The target was an HTH araC/xylS-type domain-containing protein from Methylocystis bryophila.

Target sequence: MARTTSSALPIRPTAVFVRGAYALIEANYQKELSITDISAALEIGPYHLMREFRRHIGIPMQALQSQFRVEFGKKLLRQGLPVAEVSLEAGFADQGHFTKRFREIVGAPAAAYQRNSQGVGA

Starting nanobody, numbered sequentially along the chain: EVQLVESGGGLVQAGGSLRLSCAASGSNFQVLLSRWYRQAPGKQRELVASINAIGIIKYVDSVKGRFTISRDNAENTLYLQMNSLKPEDTAVYYCWDFRLGRRFRDYWGQGTQVTVSS

Computed backbone of the complex, before any changes:
């Protein structure tokens, strides 16, 4: 019944910087925060960070950032903001990139999502 | 903008202690990485210690066990406790912050002199 984690290889250093990268993305997805910036801030090589992040989280850091931005975008669309304003507020450089990522993640165009969500909530 | 000001340097005998402070003023940008550097006359600036936003701390081998870096985010201040000082620790000590406003930017203090006499 007893478990001995101290006799096994420590996993905390890898888990710590992966959790750190996740937290940085979660807190700053609307800003200009690149993988290079994250790797510099954590003092980890960018390739090593990307590999361990995907291994532990299951998706690339850029994909996680896009997911946070799209989820925030869904909230703003439900509030009635125009798609162009939503894309910029969510942190996308342009509406085209937002629209493509939104459809890939949500499965529907942003404008259709907005119309449907407001019709359902009325 | 952010301005960093070091204090706590001075003249101390070998074996003594000093506590350096680096107070930040201006904008409240999130600190992602903080470092102490030092530069002795005629030498290149070298890293002494670092602490990042999630608390990972690193030291150069020559100061491990003698120096302790810490940060007080409420006071917006970085510290370096220096114990068991040696003449080779004599240098100008600089604080450095890596902060995120809209973009990453680093900030340097002007430095504080530490002189360790035998």
């Amino acid at each position: 019944m007893a478990r001995t984690t101290s006799s096994a290889l420590p996993i905390r250093p890898t888990a710590v910087f992966v959790r750190g990268a996740y937290a940085l993305i979660e807190a700053n997805y609307q800003k200009e925060l690149s993988i290079t910036d994250i790797s510099a801030a954590l003092e980890i090589g960018p390739y090593h960070l990307m590999r361990e992040f995907r291994r532990h989280i299951g998706i690339p850091m850029q994909a996680l950032q896009s997911q946070f931005r799209v989820e925030f975008g869904k909230k703003l669309l439900r509030q009635g903001l125009p798609v162009a304003e939503v894309s910029l507020e969510a942190g996308f450089a342009d509406q085209g990139h937002f629209t493509k990522r939104f459809r890939e993640i949500v499965g529907a165009p942003a404008a259709a999502y907005q119309r449907n969500s407001q019709g359902v909530g009325a | 903008e952010v301005q960093l000001v070091e204090s706590g340097g001075g003249l101390v005998q070998a074996g003594g202690s000093l506590r350096l402070s680096c107070a930040a003023s201006g904008s409240n940008f999130q600190v992602l990485l903080s470092r102490w550097y030092r530069q002795a006359p005629g030498k290149q600036r070298e890293l002494v210690a670092s602490i990042n936003a999630i608390g990972i701390i690193k030291y150069v081998d020559s100061v491990k066990g003698r120096f302790t870096i810490s940060r007080d985010n409420a006071e917006n201040t970085l510290y370096l406790q220096m114990n068991s000082l040696k003449p080779e620790d004599t240098a100008v000590y600089y604080c450095w912050d890596f902060r995120l406003g809209r973009r990453f930017r680093d900030y340097w203090g002007q430095g504080t002199q530490v002189t360790v006499s035998s």

Every structure and effect on binding described here was computed rather than measured.

Introducing S50->G + I54->F into the binder's CDR2 lowered its predicted affinity. S50 had hydrogen-bonded to the target's E43, while I54 had rested against the target's V16, G20 and L42. The mutant could not be placed reliably, but glycine has no hydroxyl to offer E43, and a phenyl ring may have been too bulky.

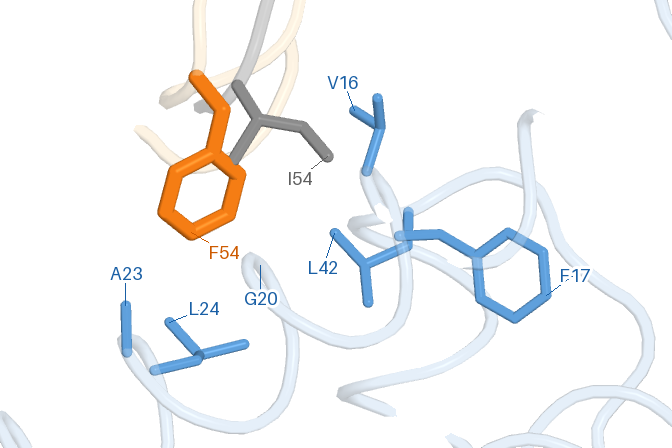
I54->F beside the target's V16, G20 and L42, with the old side chain in gray, the new one in orange and target residues in blue. Here and below, any dashes link polar atoms that lie close in one sampled model; the text counts only contacts that most of the models share.

What N52->F + I56->V + L100->W produced was much weaker modelled binding than the starting design's. N52 and I56 had only grazed the target, whereas L100 in CDR3 had nestled against its N28, K31 and L33. Either large aromatic could have crowded the interface, though no trustworthy structure emerged to show it.

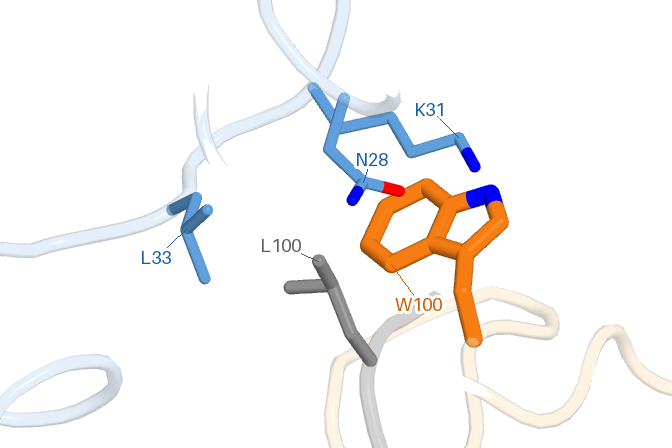
L100->W with the target's N28, K31 and L33.

Once Q30->I + V31->I + I57->T were made, the binder was expected to grip more loosely than the starting design. Q30 had brushed the target's L24 and N28, and the other two had made no lasting contact. Those contacts did not explain the drop, and the mutant's placement was uncertain.

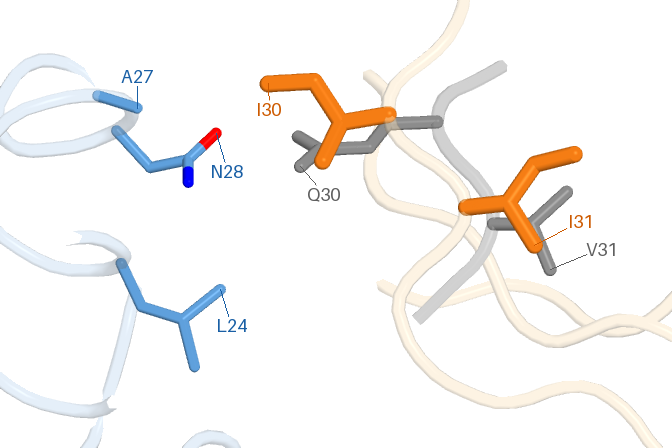
Q30->I + V31->I near the target's L24, A27 and N28.

L32->M + F98->L probably left the binder holding on far more tightly, according to the model. In CDR1, L32 had leaned on the target's A41, but the longer, more flexible methionine reached its L24. Position 98 in CDR3 touched only lightly before and after. Meanwhile, the binder's A53 gained a backbone-to-backbone hydrogen bond with A41, and its N52 settled against the target's E43, suggesting that CDR2 had seated better. Both edits were carried forward in what became the best design so far.

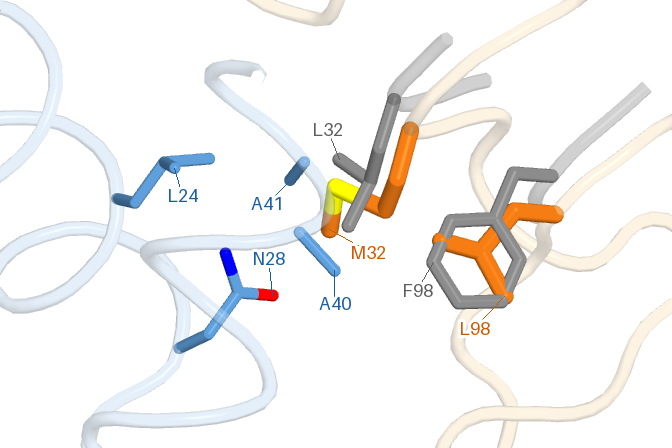
L32->M + F98->L with the target's L24, N28, A40 and A41.

With I54->P + F104->H, the modelled complex seemed much more loosely bound than the best design so far. I54 had covered the target's V16, F17, G20 and L42, while proline reached only G20 and L24. F104 had lain against the target's L33, D37 and A41, and the more polar histidine found no stable contact. Despite some new bonds elsewhere, the binder's N52 and A53 lost their hydrogen bonds to the target's backbone, perhaps because proline distorted the loop.

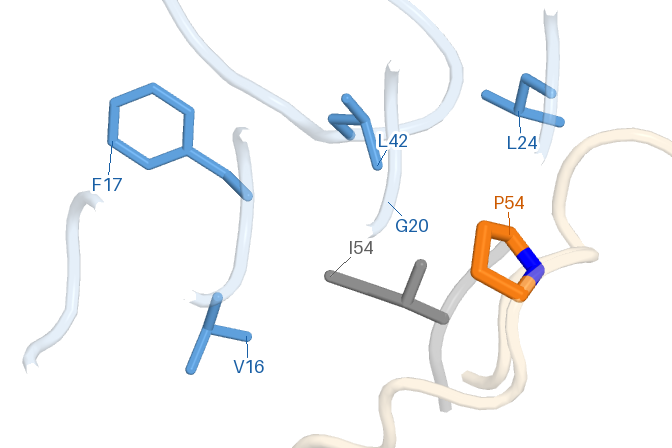
I54->P with the target's V16, F17, G20, L24 and L42.

Once L33->V + L98->F + L100->D were adopted, the binder was predicted to bind far more loosely. Its L33 had pressed against the target's E43, L98 had skimmed A40 and A41, and L100 had met N28 and K31. The new arrangement was unresolved, but valine has less reach, and aspartate put a charge where a nonpolar side chain had fitted.

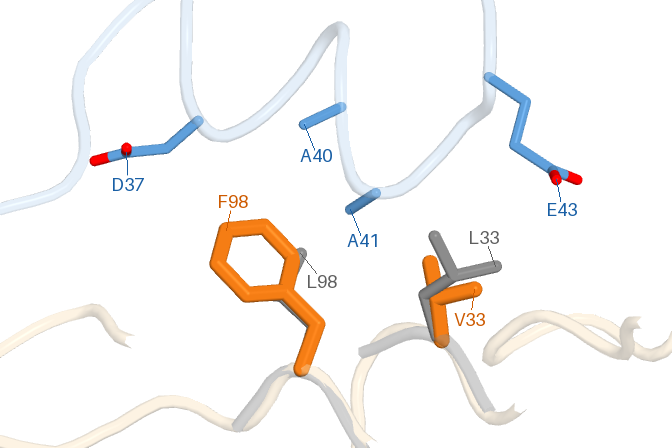
L33->V + L98->F overlaid on the earlier design's pose, with the target's D37, A40, A41 and E43.

Introducing K58->R + L98->F lowered the computed affinity. K58 in CDR2 had hardly reached the target's E43, while arginine lay against it and hydrogen-bonded to its backbone. F98 also met the target's A40 more firmly than leucine had. These richer contacts left the decline unexplained.

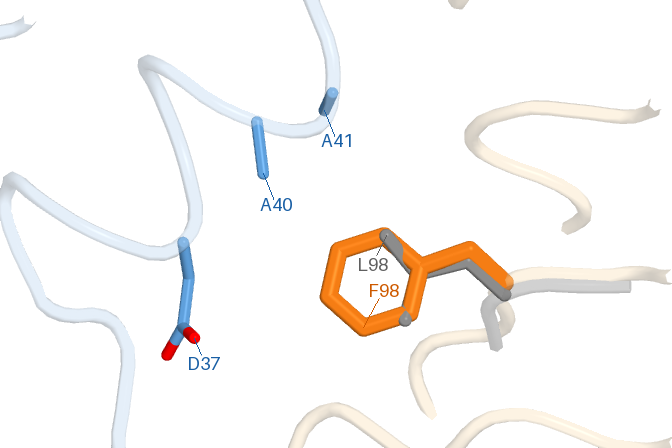
L98->F with the target's D37, A40 and A41.

What R35->N + N52->S produced was far weaker predicted binding. R35 had formed a salt bridge with the target's E43, and N52 had hydrogen-bonded to both E43 and the backbone of L42. No dependable structure resulted, but removing the positive charge and shortening position 52 plausibly left that glutamate poorly partnered.

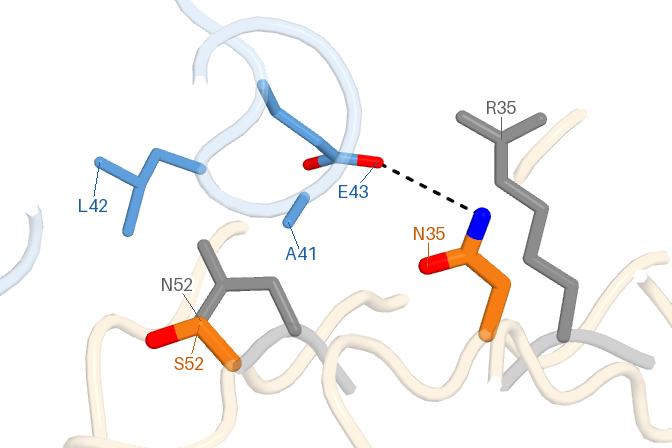
R35->N + N52->S with the target's A41, L42 and E43.

Once L33->S + N52->Q + A53->V were made, the binder was expected to grip much more loosely than the best design so far. Its L33 and N52 had flanked the target's E43, and A53 had touched L24 while bonding to the backbone of A41. The mutant's position was unclear. Glutamine may have overshot asparagine's partners, serine offered little to pack with, and valine's branch so near the backbone may have been awkward.

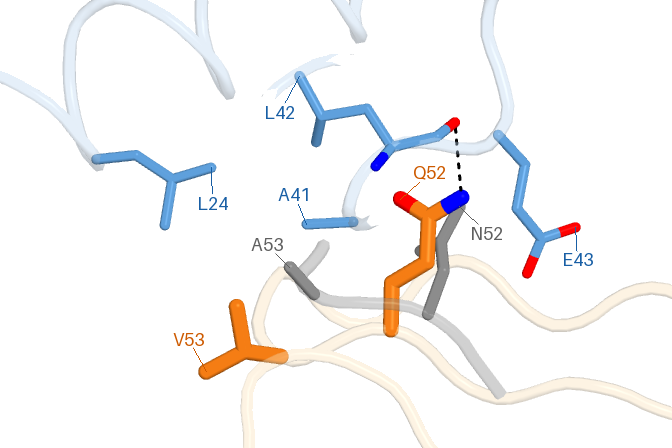
N52->Q + A53->V with the target's L24, A41, L42 and E43.

I54->P + L98->D + R102->K probably left the binder much less tightly attached, judging by a prediction that settled on no convincing arrangement. I54 had covered the hydrophobic patch around the target's V16, L98 had sat near its A40 and A41, and R102 had bonded backbone to backbone with its E32. Lysine could in principle keep that bond, making the proline and the new negative charge likelier causes.

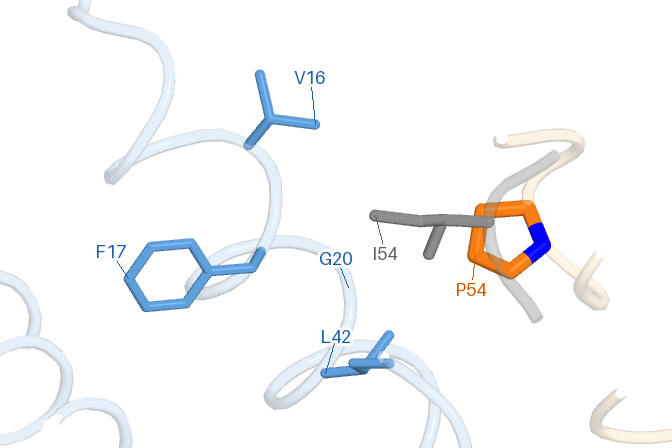
I54->P overlaid on the earlier design's pose, with the target's V16, F17, G20 and L42.

With M32->A + K58->R, the predicted complex seemed far more loosely bound, and its geometry was uncertain. M32 had reached the target's L24, which alanine was presumably too short to do. K58 had been only marginally in touch with the target's E43, yet arginine there had accompanied an earlier decline too, so either edit could have contributed.

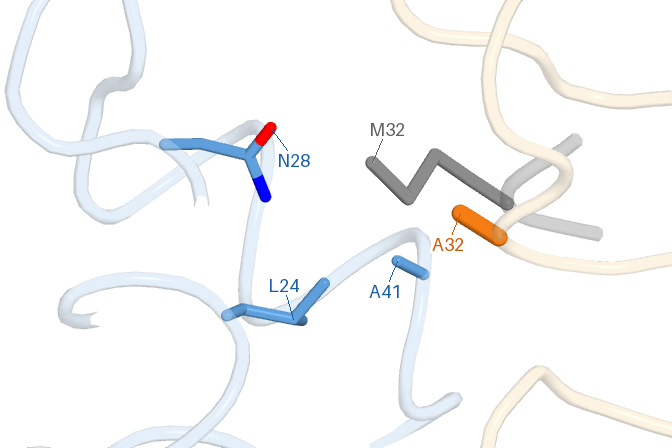
M32->A with the target's L24, N28 and A41.

Once A53->L + L98->F + D106->S were adopted, the binder was predicted to bind more tightly. L53 kept alanine's contacts with the target's L24 and A41, including the backbone bond, and extended to L42. Where L98 had only skimmed the surface, the restored F98 lay across the target's D37, A40 and A41. Position 106 made no lasting contact either way. Elsewhere, the binder's L100 picked up the target's L33, and its F104 traded A41 for I38. Fuller nonpolar packing was a plausible cause, and all three edits stayed in the new best design so far.

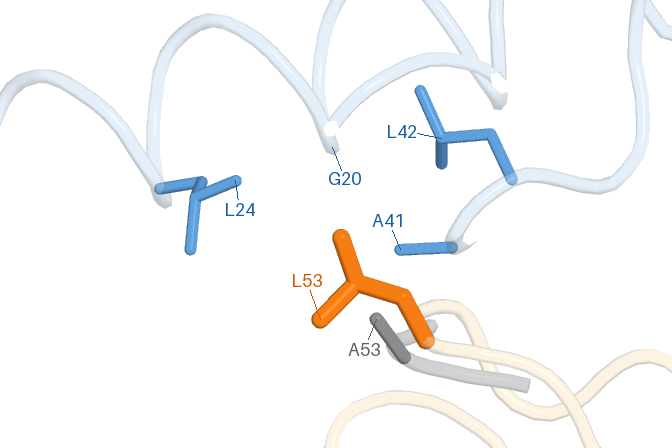
A53->L with the target's G20, L24, A41 and L42.

Introducing L53->I + L100->I + R102->Q sharply lowered the predicted affinity relative to that design. I53 gave up leucine's contacts with the target's L24 and A41, backbone bond included, and merely brushed L42. I100 kept the target's N28 and K31 but lost its L33, and Q102 lacked the backbone bond to its E32. Isoleucine branches closer to the backbone than leucine, a shape that apparently fitted less well.

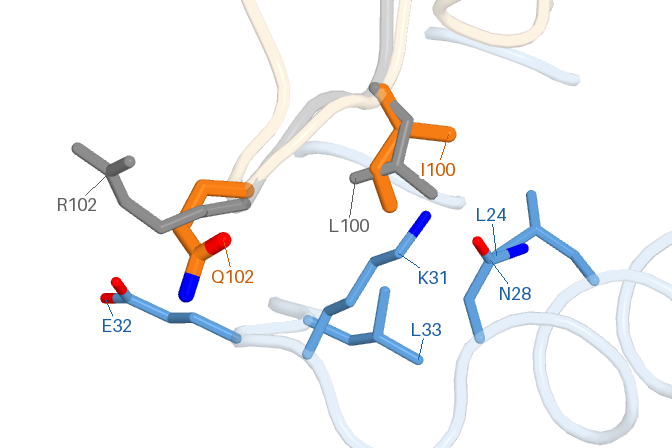
L100->I + R102->Q with the target's L24, N28, K31, E32 and L33.

What R103->L + F104->I produced was weaker computed binding. L103 still touched the target's E32 but, being uncharged, could not keep arginine's salt bridge. I104 retained the target's D37 and exchanged its I38 for its L33. Farther away, the binder's N52 lost its hydrogen bonds to L42 and E43, which may also have mattered.

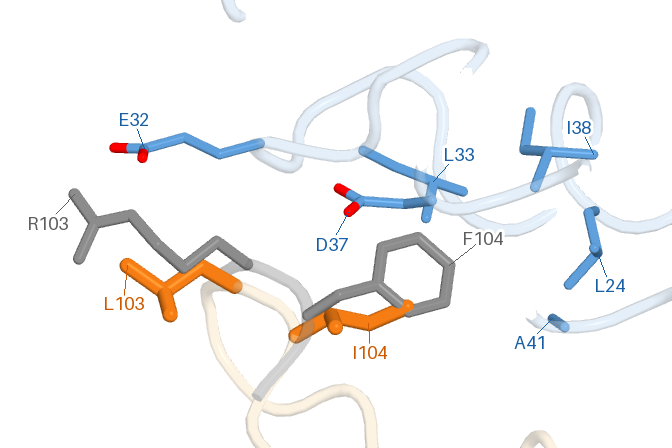
R103->L + F104->I with the target's L24, E32, L33, D37, I38 and A41.

Once R102->Y + R103->K + F104->V were made, the binder was expected to grip about as tightly as the best design so far. Y102 preserved the backbone bond to the target's E32 and added packing against K31 and E32. K103 touched E32 without the salt bridge, and V104 kept the target's D37 but not I38. The binder's Q30 gained a hydrogen bond to the target's N28, while its N52 and L53 lost theirs to the target's backbone. Gains and losses seemed to cancel, and the edits were not kept.

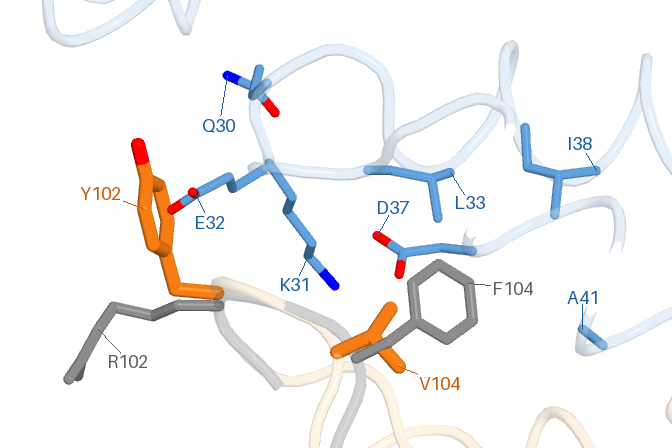
R102->Y + F104->V with the target's Q30, K31, E32, L33, D37, I38 and A41.

Q30->E + M32->L probably left the binder far less tightly bound in the model. E30 hydrogen-bonded to the target's N28, which glutamine had only grazed, but L32 sat on the target's A41 instead of reaching L24. The binder's L53 and R102 lost their backbone bonds to A41 and E32. This echoed the earlier gain with methionine, although position 32 was never changed alone.

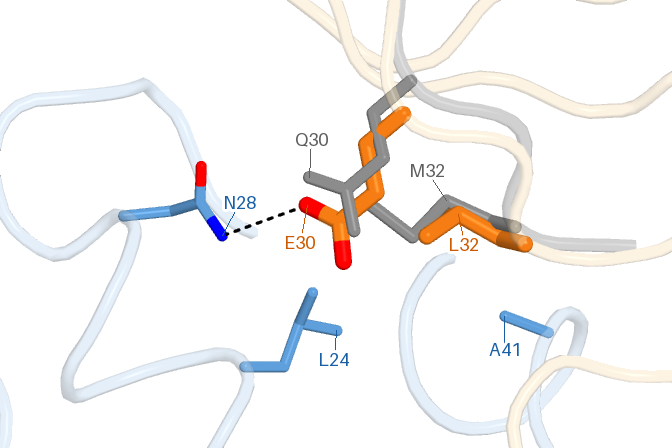
Q30->E + M32->L with the target's L24, N28 and A41.

The best design overall differed from the start by L32->M + A53->L + D106->S, with F98 back in place. It was predicted to bind far more tightly than the starting nanobody, through an interface modelled with moderate confidence.

Final sequence: EVQLVESGGGLVQAGGSLRLSCAASGSNFQVMLSRWYRQAPGKQRELVASINLIGIIKYVDSVKGRFTISRDNAENTLYLQMNSLKPEDTAVYYCWDFRLGRRFRSYWGQGTQVTVSS

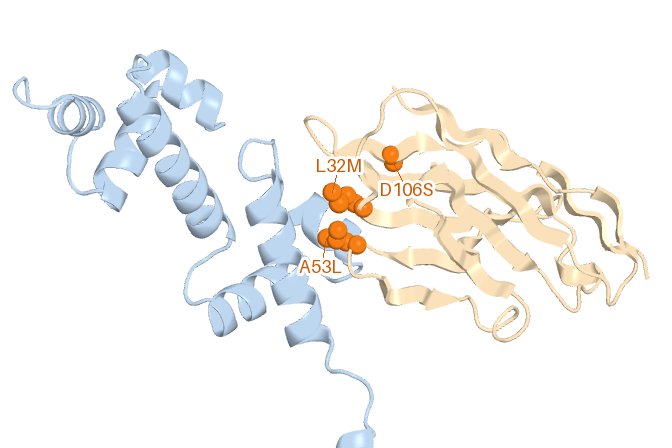
The whole final complex, with the target in pale blue, the binder in pale orange and the side chains that differ from the start as orange spheres.

Since edits always came in groups, the lessons for individual positions remained inferences. The predictions favored aliphatic side chains over the target's helical surface: the binder's M32 reaching L24, L53 spanning L24, A41 and L42, and I54 covering V16, F17 and L42. Around the target's E43, they favored keeping the binder's positive R35, hydrogen-bonding S50 and N52, and nonpolar L33. In CDR3, they favored leucine at 100 against the target's N28, K31 and L33, with the backbone of G101 and R102 bonded to K31 and E32. The binder's R103, F104 and F98 completed the interface around the target's E32 and D37 to A41, though positions 102 to 104 tolerated some change and phenylalanine at 98 was not consistently preferred.

The predictions argued against shortening position 32, replacing N52, and using valine or isoleucine at 53, proline or phenylalanine at 54, arginine at 58, or aspartate at 98 or 100. New side-chain contacts did not guarantee a predicted gain, and both improved designs held the backbone hydrogen bond between the binder's position 53 and the target's A41.